# Side-chain changes in a minibinder against a ribonuclease P protein

Target, the ribonuclease P protein component from Desulfobacterales: MRRTFTKTDRLRKSQEFKALSKKGKRHFSKLFIIICQKNNASRSRLGITVSKKVGKAVTRNRIKRIIRNFFRLNRHFLKESLDINVIARKASGEAEATAMCNQLEEWIKKVSDTRQE

Starting design, a 71-residue minibinder: QPLTEEYALRRLKEKGLATPNFVELAITFVRYIQQGREKEFYEWMDKFVEKKGMSLEEQREFLDFIDDVMQ

Here is the predicted structure of the unmutated complex.
Amino acid sequence: MRRTFTKTDRLRKSQEFKALSKKGKRHFSKLFIIICQKNNASRSRLGITVSKKVGKAVTRNRIKRIIRNFFRLNRHFLKESLDINVIARKASGEAEATAMCNQLEEWIKKVSDTRQE
Amino acid sequence: QPLTEEYALRRLKEKGLATPNFVELAITFVRYIQQGREKEFYEWMDKFVEKKGMSLEEQREFLDFIDDVMQ
């Protein structure tokens, strides 16, 4: 069971983000919009979008760290390899780590029960 | 400013976003928030946007409106 997060675990290219935004399945919550789609790779890949409206750089980096740590620890629940973009909404800038993790857990439970195309 | 249906509709009109879909989304959002049921709004919204065939851009634009105007 894999617990590390490396460069190959990341969505990196603008083109990959655009493809995901065009065809991905979405999940809405107070703190996040999560868009995902089955990929042809051997593992899931994570992109994180946090605009400046969410907060200052230290806040935005804290949110990214929380999301990356959640993904590293919880990717084994994913039944298939997905490209994933987690978009932080404005409310995430003042949210506790527990609230962020709870909403990410809700997404994982939902996507684990739903077939991706 | 208290969160009301009238306030939400006024702000949608001011932003030029008062389409029928955004109006229904905004009214429904206010009703769920007033009941303390925000989580259930997002579950309802997921079904609503699929039923109406709203694009991801439209869905995000609505949520940006909520974040920028109503939060």
């Amino acid at each position: 069971m894999r617990r590390t997060f490396t460069k190959t675990d990341r969505l990196r290219k603008s083109q990959e983000f655009k493809a995901l935004s065009k065809k991905g399945k979405r999940h809405f919550s107070k703190l996040f919009i999560i868009i995902c789609q089955k990929n042809n790779a051997s593992r899931s890949r994570l992109g994180i979008t946090v605009s400046k409206k969410v907060g200052k750089a230290v806040t935005r980096n804290r949110i990214k760290r929380i999301i990356r740590n959640f993904f590293r620890l919880n990717r084994h629940f994913l039944k298939e390899s997905l490209d994933i973009n987690v978009i932080a909404r404005k409310a995430s800038g003042e949210a506790e780590a527990t609230a962020m993790c709870n909403q990410l857990e809700e997404w994982i439970k939902k996507v684990s029960d739903t077939r991706q195309e | 400013q208290p969160l009301t249906e009238e306030y939400a509709l006024r702000r949608l009109k001011e932003k030029g976003l008062a389409t029928p879909n955004f109006v229904e989304l905004a009214i429904t959002f206010v009703r769920y928030i007033q009941q303390g049921r925000e989580k259930e709004f997002y579950e309802w919204m997921d079904k609503f946007v699929e039923k109406k065939g709203m694009s991801l851009e439209e869905q995000r634009e609505f949520l940006d409106f909520i974040d920028d105007v109503m939060q």

The site lay across the target's β-sheet, where F28, I33 and I87 formed a hydrophobic patch. Its border was mostly basic (R26, K30, K53, R89 and K90), with acidic E106 to one side. In the starting design, binder helices 3 and 4 covered this surface. Binder Y42, M45, D46, Q59 and L63 surrounded target F28, while binder E38, K39, D64, D67 and D68 formed salt bridges with the border.

All structures and binding effects described here were computed, and none was measured. Each variant was made from the best design so far and compared with it.

## L56G + D64P

L56G + D64P was predicted to be strongly deleterious and was discarded. In binder helix 4, L56 had rested against target S21 and R26, and D64 had formed a salt bridge with target K53. The variant could not be placed reliably on the target. Glycine and proline remove those side-chain interactions and both tend to destabilize helices, so helix 4 itself may have suffered.

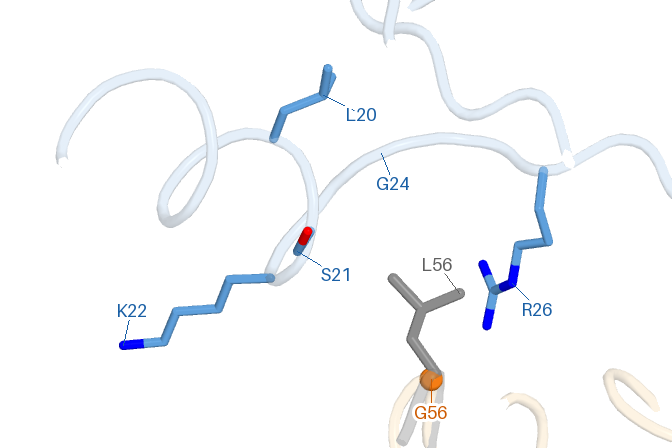
L56G overlaid on the earlier pose near target S21 and R26, with the old side chain gray, the new one orange and target residues blue. These views use one predicted model apiece and draw its polar contacts as dashes; the text follows the consensus of the predictions, so the two can differ.

## D46I + D67Q

D46I + D67Q gave a large predicted loss and was not kept. Binder D46 had touched target F28, while binder D67 had paired with target K53 and R89. No dependable binding mode emerged for the variant. Removing two negative charges that faced a basic surface was a plausible cause, although their contributions could not be separated.

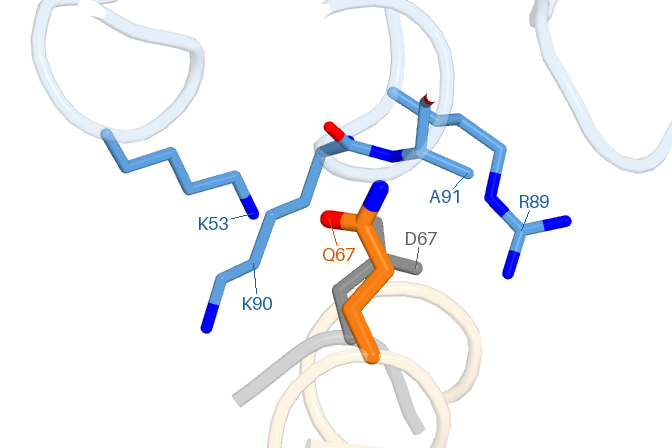
D67Q overlaid on the earlier pose, with target K53, R89 and K90.

## M45F

M45F was predicted to strengthen binding and was carried forward. Both methionine and phenylalanine at this helix 3 position lay against target F28. A rigid aromatic ring probably complemented the target's ring better than a flexible chain did. The gain came even though binder Q59 lost contact with target F28, and binder R60 with target I87.

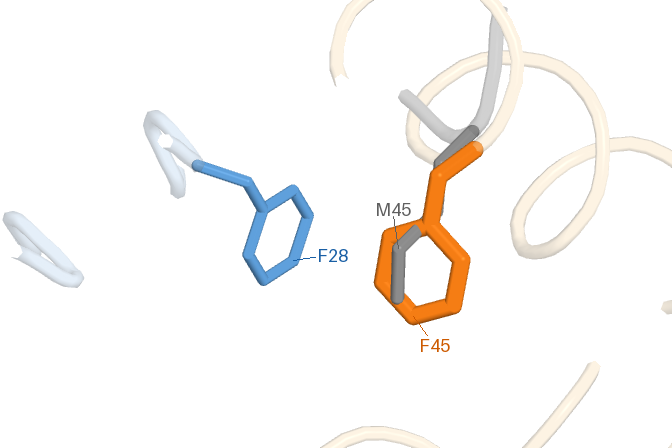
M45F beside target F28.

## K39L + D46E

Predicted affinity fell sharply with K39L + D46E, and the M45F design was retained. Leucine could not keep the salt bridge from binder K39 to target E106, and binder E46 made no lasting contact where aspartate had touched target F28. The binder shifted, and its E38 separated from target K30. The K39 charge pair may have helped hold helix 3 in place, but neither change was tested alone.

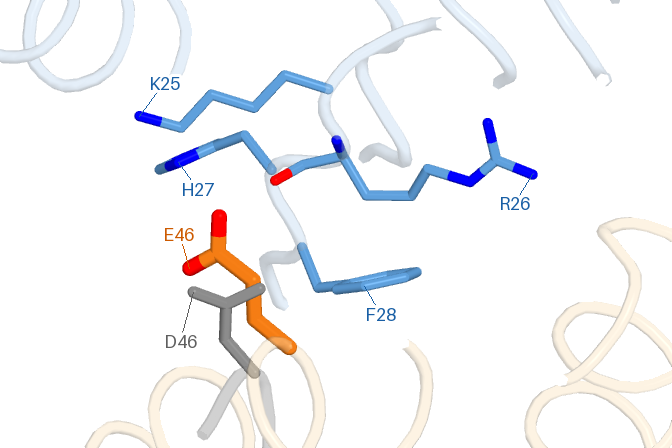
D46E with target K25, R26, H27 and F28.

## D46S + L63A

The predicted effect of D46S + L63A was strongly negative, so neither change was kept. Binder L63 had nestled among target F28, I33 and R89, whereas alanine only grazed the latter two. Binder S46 formed a hydrogen bond to the backbone of target F28, but binder D67 lost its salt bridge with target K53. An underfilled hydrophobic center probably outweighed the new polar contact.

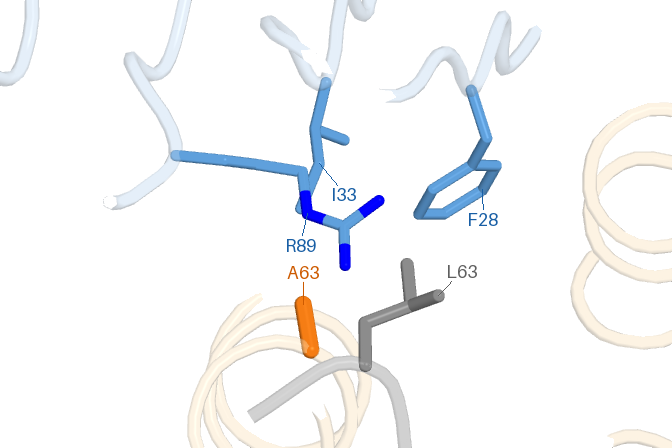
L63A with target F28, I33 and R89.

## D46E + M70Q

D46E + M70Q was predicted to be beneficial and became the best design so far. Binder E46, one methylene longer than aspartate, stayed against target F28 and reached target K25 and K110 to form salt bridges. Binder Q70 hydrogen-bonded to target K30, where methionine had had no stable partner.

Either change could have contributed. Glutamate had made none of these contacts when combined with K39L, which suggested that its value depended on how helix 3 was seated.

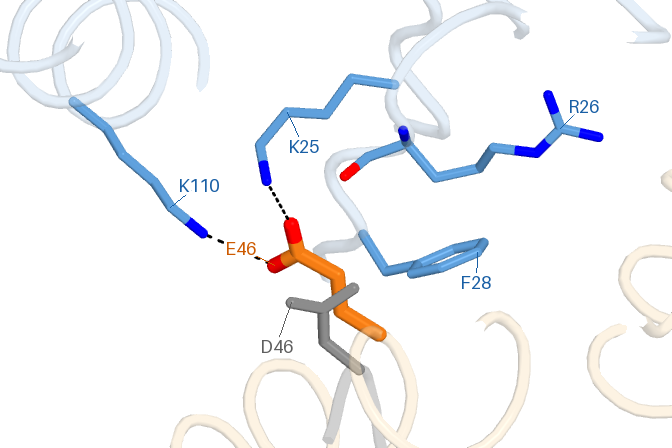
D46E with target K25, R26, F28 and K110.

## K51E

K51E was predicted to be neutral and was not adopted. Neither lysine nor glutamate at this helix 3 position engaged the target consistently. Making the binder more negative apparently offered little when the new charge had no partner, even against a basic target.

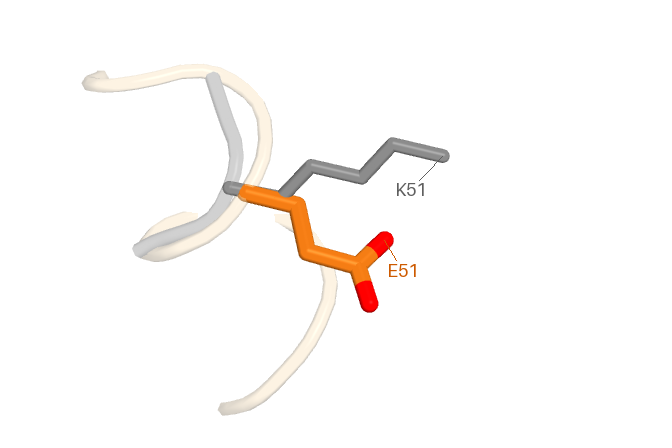
K51E, with no target residue near enough to be drawn.

## L56I + R60K + L63G + D64N

L56I + R60K + L63G + D64N was predicted to weaken binding and was set aside. The binder adopted a different pose, with its I56 on target S29 and its K60 against target F28 and E106. Binder G63 retained only a glancing contact with target F28, and binder N64 lacked the aspartate's salt bridge to target K53. Losing both the central leucine and that charge may have released helix 4 from its original position.

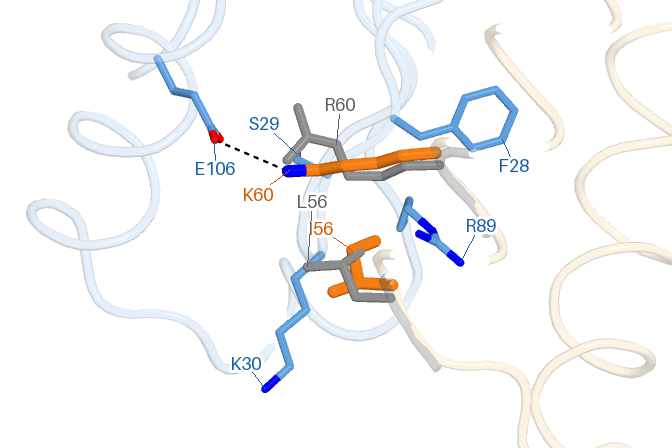
L56I and R60K near target F28, S29 and E106, with the old binder overlaid on the new pose.

## F48Y + S55T + Q59F + F65V

F48Y + S55T + Q59F + F65V gave a predicted gain, and all four changes were carried forward. Binder Q59 had hydrogen-bonded to target R26 and touched target F28. Phenylalanine gave up the hydrogen bond and lay across target R26, F28 and I33.

Broader nonpolar packing was one possible explanation. Binder positions 48, 55 and 65 had no persistent target contact before or after, but could have acted through the binder's own fold.

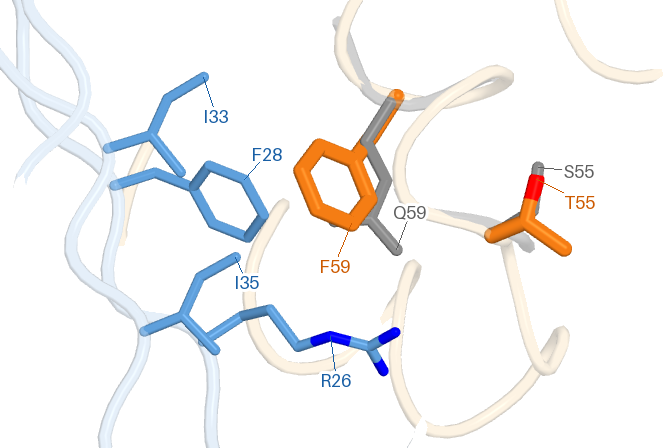
Q59F and S55T, with target R26, F28, I33 and I35.

## L56Q + Q70Y

Predicted affinity was essentially unchanged by L56Q + Q70Y, and the variant was not kept. Binder Q56 preserved the leucine's contact with target S21, added a hydrogen bond to it and reached target I35. Binder Y70 merely brushed target K30, to which glutamine had hydrogen-bonded. A gain at one end of helix 4 may have offset a loss at the other.

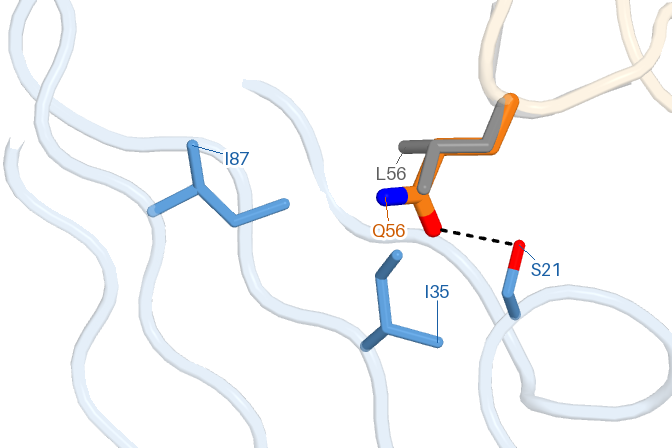
L56Q with target S21, I35 and I87.

## D67G

D67G produced a large predicted loss and was rejected. Binder D67 had formed a salt bridge with target R89 and leaned on target K90, whereas glycine scarcely reached R89. The bridges from binder E38 to target K30 and from binder E46 to target K25 also disappeared. This single change marked D67 as important, probably for its charge, although glycine may also have loosened the helix.

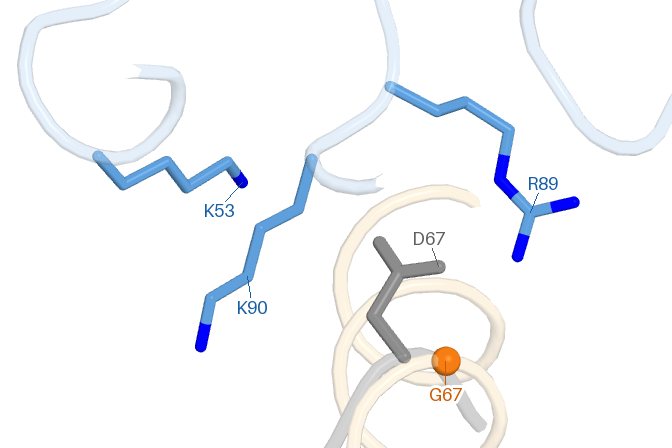
D67G with target K53, R89 and K90.

## D64P + D67A

D64P + D67A was predicted to weaken binding severely and was dropped. The changes removed the carboxylates that had paired with target K53 and R89, and the variant's position on the target was uncertain. The result agreed with the earlier replacements of these aspartates, with a proline inside helix 4 as a likely further burden.

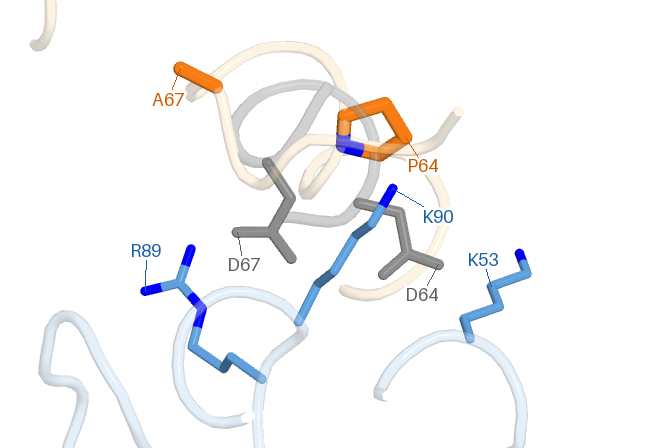
D64P and D67A with target K53, R89 and K90.

## Y42L + E50G + F59W + R60M

Y42L + E50G + F59W + R60M was predicted to be highly deleterious and was not retained. Binder Y42 had spanned target F28, S29, K30 and R89 and hydrogen-bonded to R89, but leucine made only marginal contacts there. Binder W59 kept the phenylalanine's partners, binder M60 hardly reached target I87, and binder position 50 remained off the interface.

The pose shifted, and binder E46 lost its bridges to target K25 and K110. Loss of the tyrosine's ring and hydroxyl was the most evident explanation, though it was not isolated.

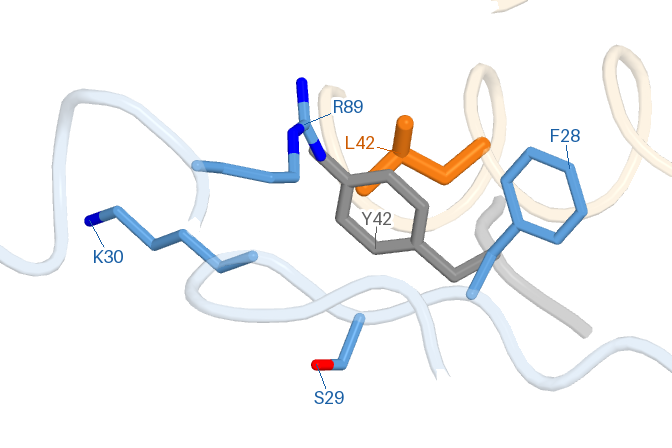
Y42L with target F28, S29, K30 and R89.

## A8V + V49T + F59Y + Q70R

The predicted effect of A8V + V49T + F59Y + Q70R was negative, leaving the best design so far in place. Binder R70 put a positive charge near target K30 in place of a hydrogen bond. Binder T49 and Y59 still touched target F28, but Y59 lacked the contact with target I33. Binder position 8 did not engage the target. Charge repulsion and new hydroxyls beside the hydrophobic patch could each have contributed.

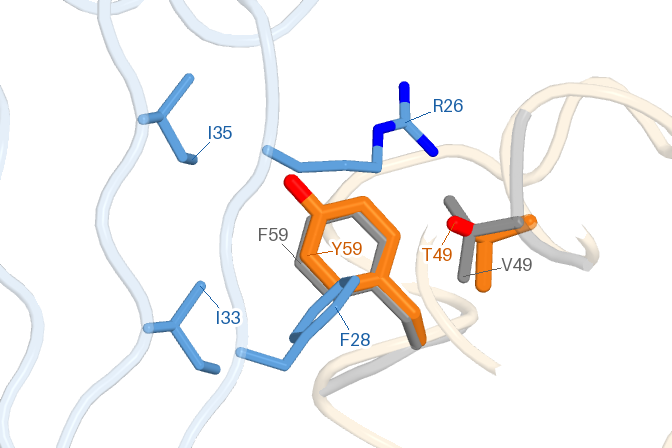
F59Y and V49T with target R26, F28, I33 and I35.

## V49L + L56M

With V49L + L56M, predicted affinity fell steeply, and both changes were discarded. Binder L49 touched target F28 as valine had, while binder position 56 moved from target S21 to I35. Binder F59 lost target I33, and binder E46 exchanged target K25 and R26 for H27 and the F28 backbone. The larger leucine may have crowded its neighbors, but the contacts did not clearly explain so large an effect.

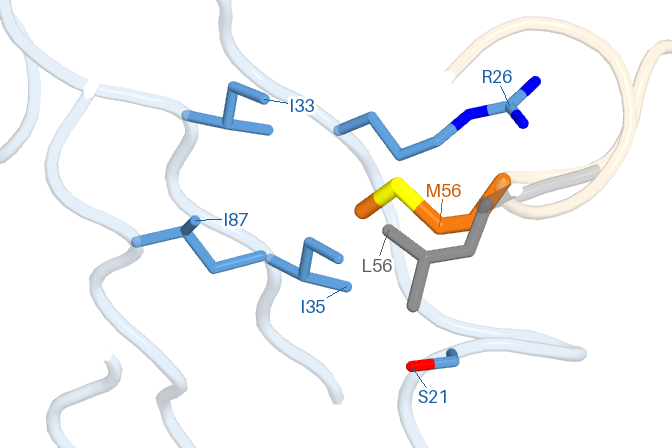
L56M with target S21, R26, I33, I35 and I87.

## K39E + L63F

K39E + L63F resulted in a predicted loss and was not carried forward. Reversing the charge at binder position 39 turned a salt bridge with target E106 into a close approach of two acids. Binder F63 kept the leucine's partners, target F28, I33 and R89, while binder E38 lost its bridge to target K30. Repulsion was the simpler explanation and fitted the earlier K39L variant, although the bulkier ring could also have had a cost.

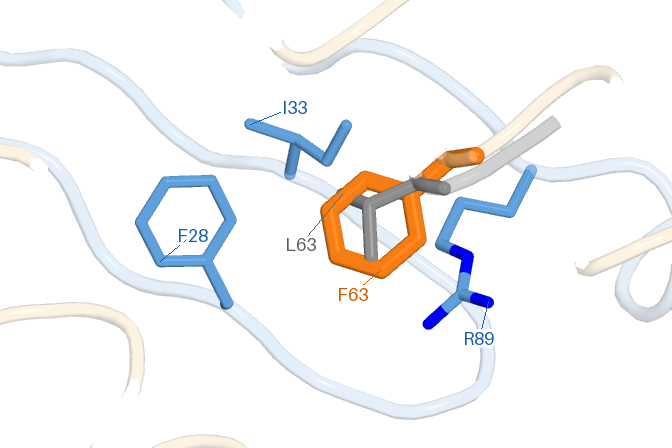
L63F with target F28, I33 and R89.

## F59A

F59A had a neutral predicted effect, and phenylalanine was retained. Alanine still touched target F28 but no longer reached target R26 or I33. Binder L56 and R60 gained contacts with target I35 and I33, respectively, and may have compensated. The ring therefore appeared dispensable, which argued against crediting the earlier four-change gain to its packing alone.

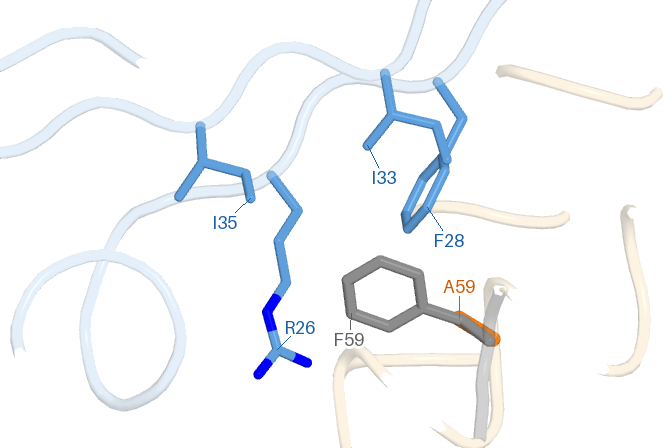
F59A with target R26, F28, I33 and I35.

## E50K + D68L

E50K + D68L was predicted to weaken binding greatly and was rejected. Binder D68 had paired with target K90, whereas leucine found no stable partner. Binder position 50 was out of contact in both designs. The salt bridges from binder E38 and K39 to target K30 and E106 were lost as well. The missing K90 pair and a more positive binder facing a basic surface were both plausible causes.

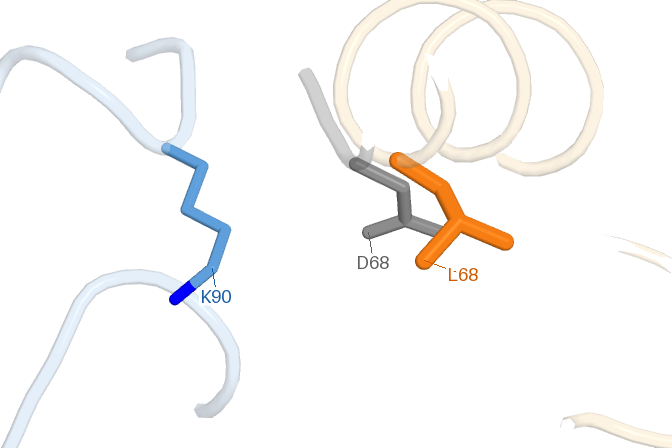
D68L beside target K90.

## Final design

The best design overall carried M45F + D46E + F48Y + S55T + Q59F + F65V + M70Q. It showed a large predicted gain over the starting design, and its interface was modelled with confidence.

Final sequence: QPLTEEYALRRLKEKGLATPNFVELAITFVRYIQQGREKEFYEWFEKYVEKKGMTLEEFREFLDVIDDVQQ

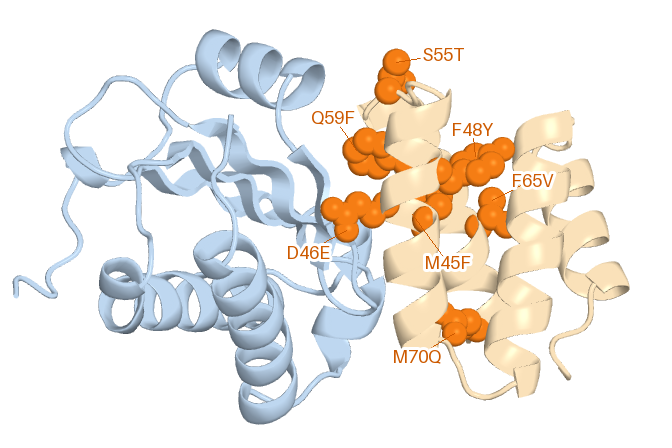
The final complex, with the target pale blue, the binder pale orange and side chains that differ from the start as orange spheres.

## What the target wants from a binder

The predictions favored a closely fitted, largely nonpolar cluster around target F28, built from binder Y42, F45, V49 and L63. The preference for phenylalanine over methionine at 45 was isolated by a single change. Support for tyrosine at 42, valine at 49 and leucine at 63 came from combined changes and was less certain. Binder position 59 accepted either phenylalanine or alanine.

Around that cluster, the favored designs matched the target's charges locally. Binder D67, paired with target R89, had the clearest support. It was joined by binder acids at 64 and 68 facing target K53 and K90, and by binder E46 reaching target K25 and K110. Binder E38 and Q70 met target K30, while target E106 was best matched by lysine at binder position 39.

The predictions argued against removing the helix 4 aspartates, shrinking binder Y42 or L63, placing like charges beside target K30 or E106, and introducing glycine or proline into the binding helices.